How do you cover a greasy patch of protein when it is interrupted by polar backbone and bordered by charges of both signs? That is the problem posed by this helix-turn-helix domain-containing protein from Actinomycetes, and the starting design meets it with a 66-residue minibinder. Every structure and outcome here is computed, and none is measured.

Target sequence: MKALPVQQSERSPELGSRLRNHRLRQHMTIEQLATATDLTKGFISRVEREQTSPSVASLVKLCRALRVDIGDLFEEPDTQVIRLDEAPEVDLGGAGIHERLVSGPDLEKVQVIRASIEPGGKGEESLYTVECETEVLHVISGEFVLRTSAGEFELSPGDSVTLSGHEPHSWRSTGGPAEVLWVLVNK

Starting binder: SEDELNLTPDTLERLAEYLARQGVRVSPGGEYVPDDPNFLEAFLEIRARMSPRARAMIFAFLARYR

Co-folded model of the target and the binder:
């Protein structure tokens, strides 16, 4: 089973990643923030990585040092444009494939991966699952074969397949290049 | 207050959920629990920047937690 590119730790709100983004926008190091808040670097690092949740008192100190209103940390995500040439690279395995996360980099609920497949590219030899509720594969261009436990499906541009996250699968190129989207819906 | 927080009902509900996971509750007498001085000082600082409506809403959301 493969993990999603955007990981949700053991908690639900994305408080830590939002704090980190505000710190980076302020051009502050973790050490500078630790000094400004009288918190340890280790604690701030764990909060930012979603490994611990800050107390109210610690959160207030962080907001003061970052000059962030506490409400901003609990708002819905803003509309965000992702430019393909700036999209982060991800690696979900296989050979002859180049994958980019084209959904919001902090969005855990739905993750969209644009994959460019070289001629002769192929997925894992063994069928695998992804840790999600639902997958949708959509073919943008080229010919593409989806391998499942129920059989193989040859797909052309415009075709889509919906899979349960429990459905073991892999893939291969038919010899030419292809472009596909993987849409991964978290639980 | 000099800077009033612009909080939507959705934002207030998410904030209340965070507070509840930190152990914050409303007592039957309408007071915030825990009454630890460090918590109260920090929380009251946030609350002072809320509108009267936002204060009533976050209180109501927190009251849903046991």
């Amino acid at each position: 089973m493969k993990a999603l590119p955007v990981q949700q730790s053991e908690r639900s709100p994305e408080l830590g990643s939002r704090l980190r983004n505000h710190r980076l926008r302020q051009h502050m190091t973790i050490e500078q923030l630790a000094t400004a808040t009288d918190l340890t670097k280790g604690f701030i690092s764990r909060v930012e990585r979603e490994q611990t949740s800050p107390s109210v008192a610690s959160l207030v100190k962080l907001c003061r040092a970052l000059r962030v209103d506490i409400g901003d940390l609990f708002e819905e995500p803003d509309t965000q444009v992702i430019r393909l040439d700036e999209a982060p690279e991800v690696d979900l395995g296989g050979a002859g494939i180049h994958e980019r996360l084209v959904s919001g980099p902090d969005l855990e609920k739905v993750q969209v991966i644009r994959a460019s497949i070289e001629p002769g590219g192929k997925g894992e030899e063994s069928l695998y699952t992804v840790e999600c509720e639902t997958e949708v594969l959509h073919v943008i261009s080229g010919e593409f074969v989806l391998r499942t436990s129920a059989g193989e499906f040859e797909l052309s541009p415009g075709d889509s397949v919906t899979l349960s996250g429990h459905e073991p699968h892999s893939w291969r190129s038919t010899g030419g290049p292809a472009e596909v989207l993987w849409v991964l819906v978290n639980k | 207050s000099e800077d009033e927080l612009n909080l939507t009902p959705d934002t207030l509900e998410r904030l209340a959920e965070y507070l509840a996971r930190q152990g914050v509750r409303v007592s039957p007498g309408g007071e915030y629990v825990p009454d630890d001085p460090n918590f109260l000082e920090a929380f009251l600082e946030i609350r002072a920047r809320m509108s009267p409506r936002a204060r009533a809403m976050i209180f109501a959301f927190l009251a849903r937690y046991r």

The target's helices supply the hydrophobic surface, including Val56, Leu59, Val60, Ile70 and Phe74, while its loops carry Ser53, Asp69 and Glu76. The binder lays its first helix across Phe74 and its second across Val56 and Val60. Each candidate makes one change to the working design, meaning the best design so far.

Q: Binder Thr11, in the first helix, rests against target Gly71 and Phe74. What happens on changing Thr11 to Trp?

A: Predicted binding is far weaker, and Thr11 stays. The candidate cannot be placed reliably on the target, so its contacts are unknown. The bulky indole may simply not fit where threonine sits.

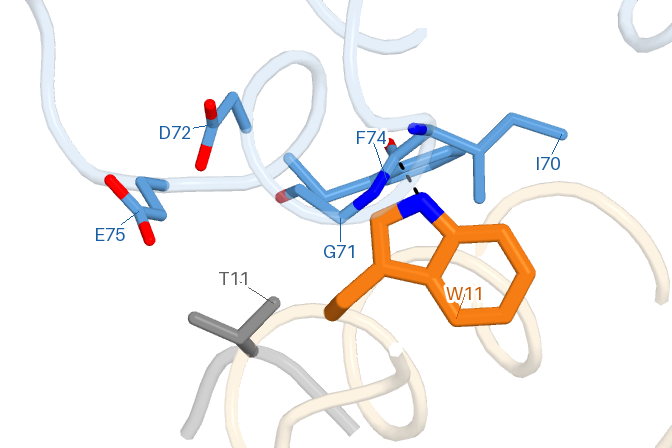
Thr11 to Trp, with the old side chain in gray, the new one in orange, and target residues including Gly71 and Phe74 in blue. Dashes in these pictures mark polar contacts in a single prediction; some don't hold up in repeat predictions, and the text doesn't count them.

Q: In the second helix, binder Ala42 nestles among target Val56, Ala57 and Val60. How does Ala42 to Met fare?

A: It ranks far worse and is dropped. No trustworthy bound arrangement emerges. Methionine suits a hydrophobic neighborhood chemically, so the likely trouble is size: a long side chain could hold the helices apart.

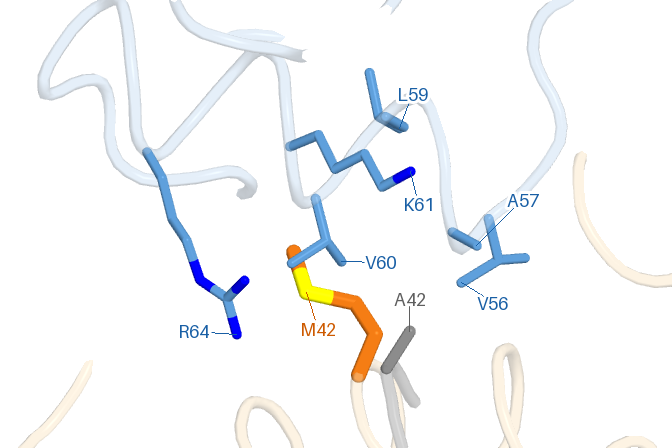
Ala42 to Met, overlaid on the earlier design's pose beside target Val56, Ala57 and Val60.

Q: What about Thr11 to Gln, which puts a longer, flexible polar group at the binder position touching target Gly71 and Phe74?

A: This change is predicted to diminish binding, so threonine remains. The binder's placement is again uncertain. Threonine's compact, branched shape may matter more here than its polarity.

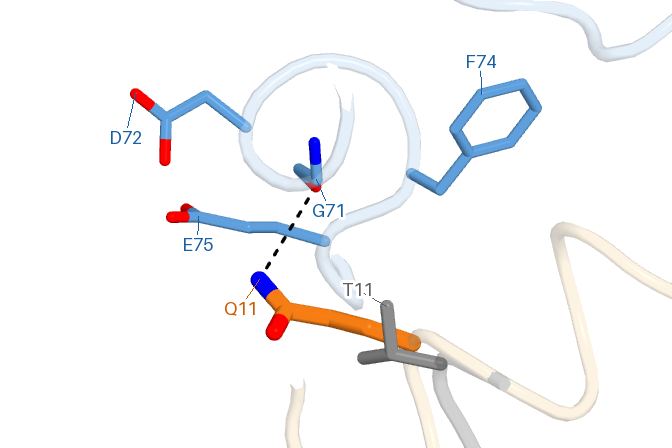
Thr11 to Gln, near target Gly71, Asp72, Phe74 and Glu75.

Q: Binder Asp10, in the first helix, lies close to another acid, target Glu76. What does Asp10 to Arg do?

A: Predicted binding is stronger, and Arg10 joins the working design. The arginine lies against Glu76 and forms a salt bridge with it. Relief of the repulsion between negative charges is a plausible reason, perhaps helped by the new pairing.

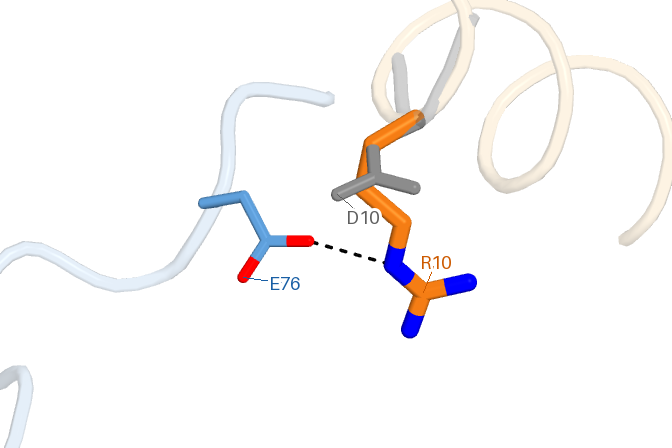
Asp10 to Arg, beside target Glu76.

Q: Binder Phe39, in the second helix, leans on target Val56. How does Phe39 to Asp compare?

A: The candidate ranks far better, and Asp39 is carried forward. Aspartate keeps contact with target Val56 and hydrogen bonds to the backbone of Val56 and Ala57, while binder Leu19 now reaches Val56 too. Backbone NH groups at the start of a helix often lack partners, and a carboxylate can satisfy them where a phenyl ring cannot. That probably explains the gain.

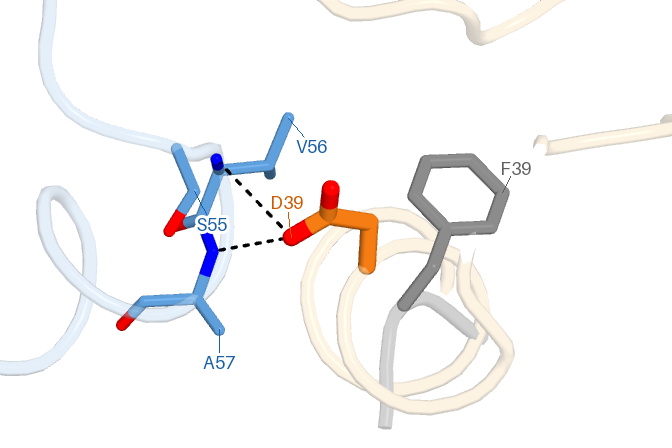
Phe39 to Asp, with target Ser55, Val56 and Ala57.

Q: Next door, binder Asn38 only grazes target Ala57. What comes of Asn38 to Asp?

A: Predicted binding is essentially unchanged, and Asn38 stays. The aspartate makes equally marginal contact, which suggests that an acid in this region needs well-placed partners to help.

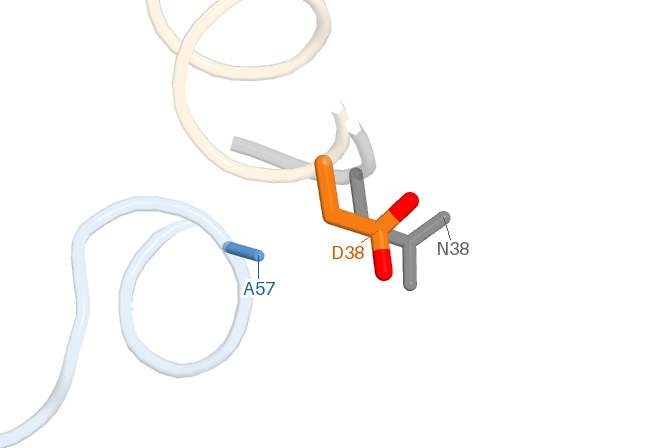
Asn38 to Asp, next to target Ala57.

Q: Pro34, in the binder's second strand, has no lasting contact with the target. Does Pro34 to Ala matter?

A: It is predicted to boost binding, and Ala34 enters the working design. Alanine makes no consistent contact either, so the interface does not explain the result. Releasing proline's backbone constraint might let the binder settle differently.

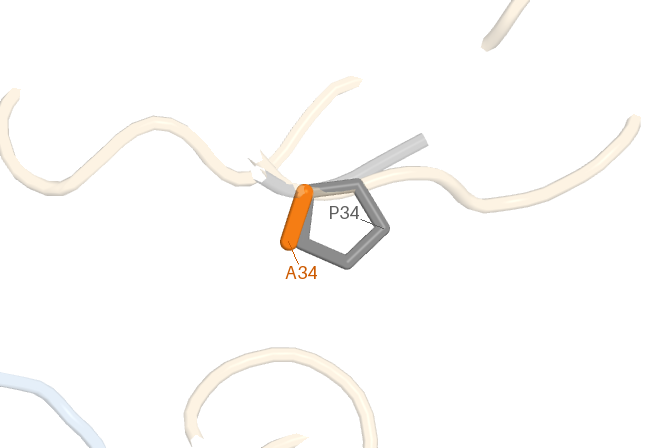
Pro34 to Ala, with the old binder overlaid on the new pose and no target residue close enough to draw.

Q: Binder Pro28 sits in a loop, also without a regular target partner. What is the effect of Pro28 to Glu?

A: The ranking hardly moves, and Pro28 is retained. Glutamate finds no steady partner on the target, so its charge presumably has little to act on.

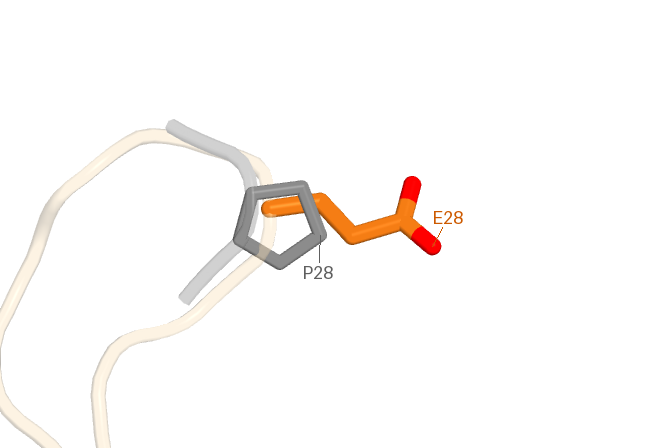
Pro28 to Glu, with no target residue within drawing distance.

Q: Binder Glu17 belongs to the first helix but does not consistently touch the target. How does Glu17 to Gln rank?

A: About the same, so the working design keeps Glu17. Glutamine is similarly unengaged, and the negative charge appears to matter little here.

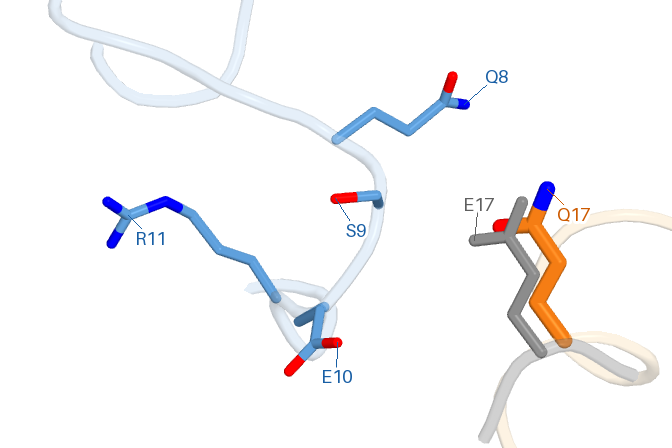
Glu17 to Gln, with target Gln8, Ser9, Glu10 and Arg11.

Q: Farther along that helix, binder Arg21 brushes target Arg11 and Ser12. What follows from Arg21 to Tyr?

A: Predicted binding holds level, and the change is set aside. The tyrosine rests on target Ser53, while binder Gln22 gains a hydrogen bond to the backbone of target Pro54 and contact with Ser55. These additions may only repay the cost of displacing water from a polar loop.

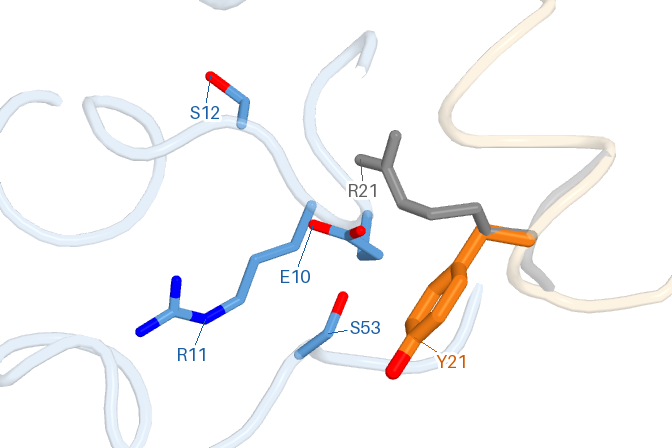
Arg21 to Tyr, near target Glu10, Arg11, Ser12 and Ser53.

Q: Binder Phe43, in the second helix, makes only glancing contact with target Val56. What happens with Phe43 to Thr?

A: The two designs rank about equally, and Phe43 remains. Threonine also just skims Val56, so the ring seems to contribute little to the interface.

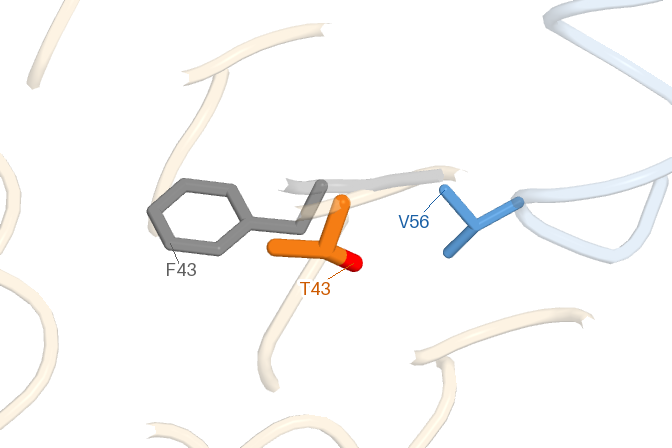
Phe43 to Thr, beside target Val56.

Q: Binder Tyr18, in the first helix, touches target Leu15, Val56, Leu59 and Phe74, and hydrogen bonds to the backbone of Pro54, Ser55 and Val56. What does Tyr18 to Ala bring?

A: Weaker predicted binding, so Tyr18 stays. Alanine retains only the Phe74 contact, and binder Gln22 loses its hydrogen bond to target Ser53. Tyrosine probably suits this spot because it can both cover hydrophobic side chains and reach polar backbone.

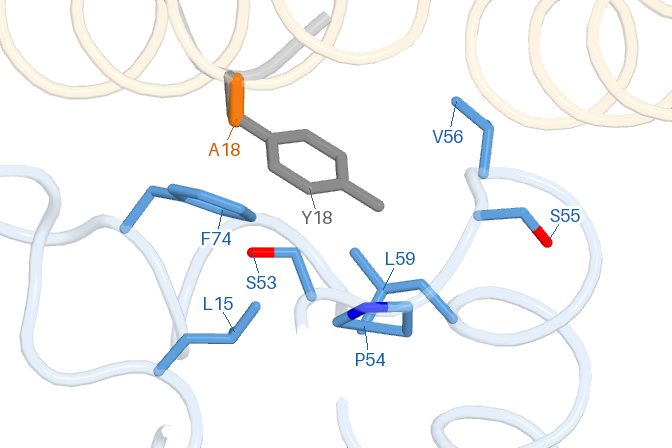
Tyr18 to Ala, among target residues including Leu15, Pro54, Val56, Leu59 and Phe74.

Q: Binder Arg10 lies against target Glu76 in a salt bridge. How does Arg10 to Tyr compare?

A: It ranks about the same, leaving Arg10 in place. Tyrosine spreads over target Glu75, Glu76 and Pro77. Meanwhile, binder Arg14 loses both its hydrogen bond to the target's Phe74 backbone and its proximity to the like-charged target Arg18. The gains and losses may cancel.

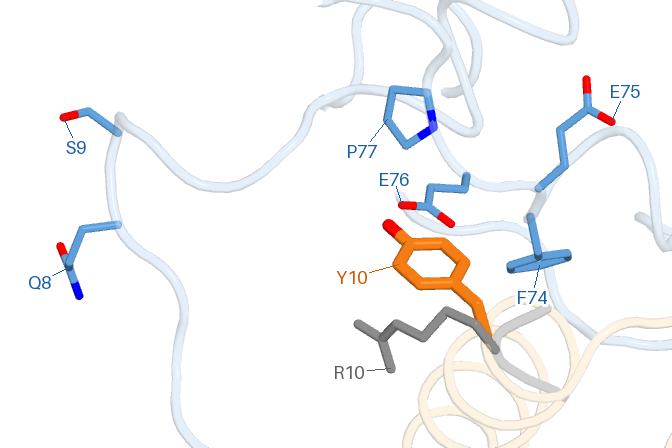
Arg10 to Tyr, with target residues including Phe74, Glu75, Glu76 and Pro77.

Q: And Arg10 to Thr, which gives target Glu76 a short, neutral neighbor in place of its salt bridge partner?

A: Predicted binding is again similar, and Arg10 is kept. Threonine touches Glu76 and hydrogen bonds to target Asp106. Since arginine, tyrosine and threonine perform alike, the earlier gain at this position probably owes more to removing aspartate than to making a salt bridge.

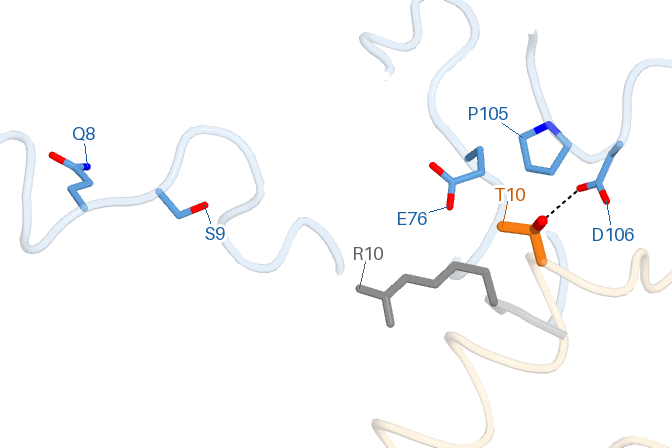
Arg10 to Thr, with target residues including Glu76, Pro105 and Asp106.

Q: Binder Gln22, in the first helix, hydrogen bonds to target Ser53 and contacts Val56. What is the result of Gln22 to Met?

A: There is no clear shift in rank, and Gln22 stays. Methionine lies against both target residues without the hydrogen bond, and binder Arg14 gains a salt bridge to target Glu76. Those contacts may make up for the lost bond.

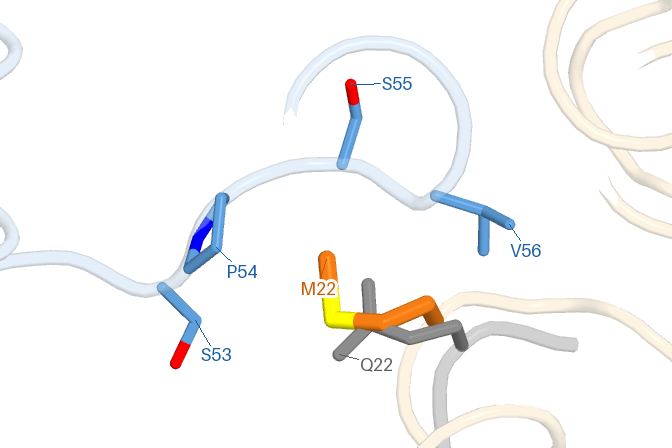
Gln22 to Met, alongside target Ser53, Pro54, Ser55 and Val56.

Q: Back in the binder's second helix, at the fringe of target Val56, what does Phe43 to Met do?

A: It leaves predicted binding much as it was and is not adopted. Methionine scarcely reaches Val56 either. With aromatic, small polar and flexible hydrophobic side chains all comparable, this position looks permissive.

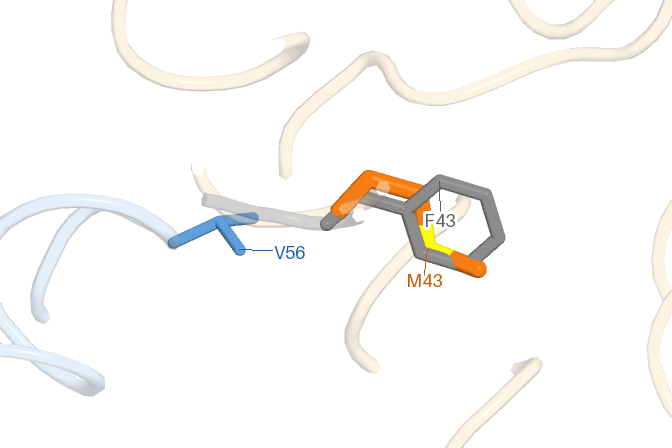
Phe43 to Met, near target Val56.

Q: Binder Thr11 sits on target Gly71 and Phe74, with acidic target residues nearby. How does Thr11 to Arg fare?

A: The candidate ranks worse, and Thr11 is retained. Arginine forms salt bridges with target Asp72 and Glu75, contacts Gly71 and Glu75, and hydrogen bonds to the Gly71 backbone, but the Phe74 contact disappears. Binder Leu5 moves from target Asp69 to Ile70 and makes a backbone hydrogen bond with Gly71. Target Asp69 now touches binder Asn6 and loses its salt bridge to binder Arg49. As with tryptophan and glutamine, a larger side chain seems to disturb the fit, here despite complementary charges.

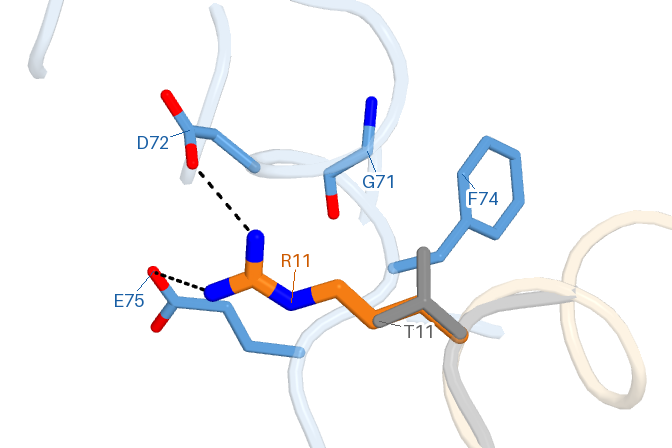
Thr11 to Arg, with the old binder overlaid on the new pose near target Gly71, Asp72, Phe74 and Glu75.

The best design overall combines Asp10 to Arg, Phe39 to Asp and Pro34 to Ala. It ranks far better than the start, and its interface is predicted with confidence.

Final binder: SEDELNLTPRTLERLAEYLARQGVRVSPGGEYVADDPNDLEAFLEIRARMSPRARAMIFAFLARYR

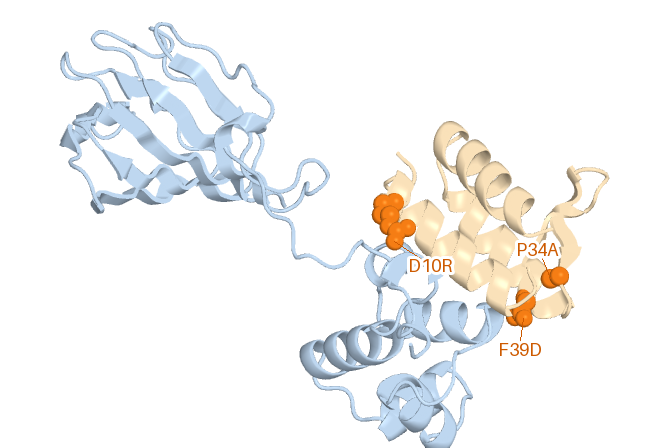
The whole final complex, with the target in pale blue, the binder in pale orange, and side chains that differ from the start as orange spheres.

For this target, the predictions favor a binder that covers the hydrophobic surface while satisfying the backbone beside it. Binder Tyr18 does both, and Asp39 supplies a short hydrogen bond acceptor for the backbone of target Val56 and Ala57. Binder Leu15, Leu19 and Ile46 add hydrophobic contact, and Glu45 and Arg49 pair with target Arg64 and Asp69 respectively, although no candidate changes these supporting residues.

The predictions also favor compact side chains at binder positions 11 and 42, where threonine and alanine outrank every larger replacement tried, and alanine over proline at 34, for unclear reasons. Position 10 accepts positive or neutral residues, while 17, 21, 22, 28, 38 and 43 tolerate the changes tried. What they advise against is an acid facing target Glu76, the loss of the binder's Tyr18, and added bulk where the two proteins already sit close together.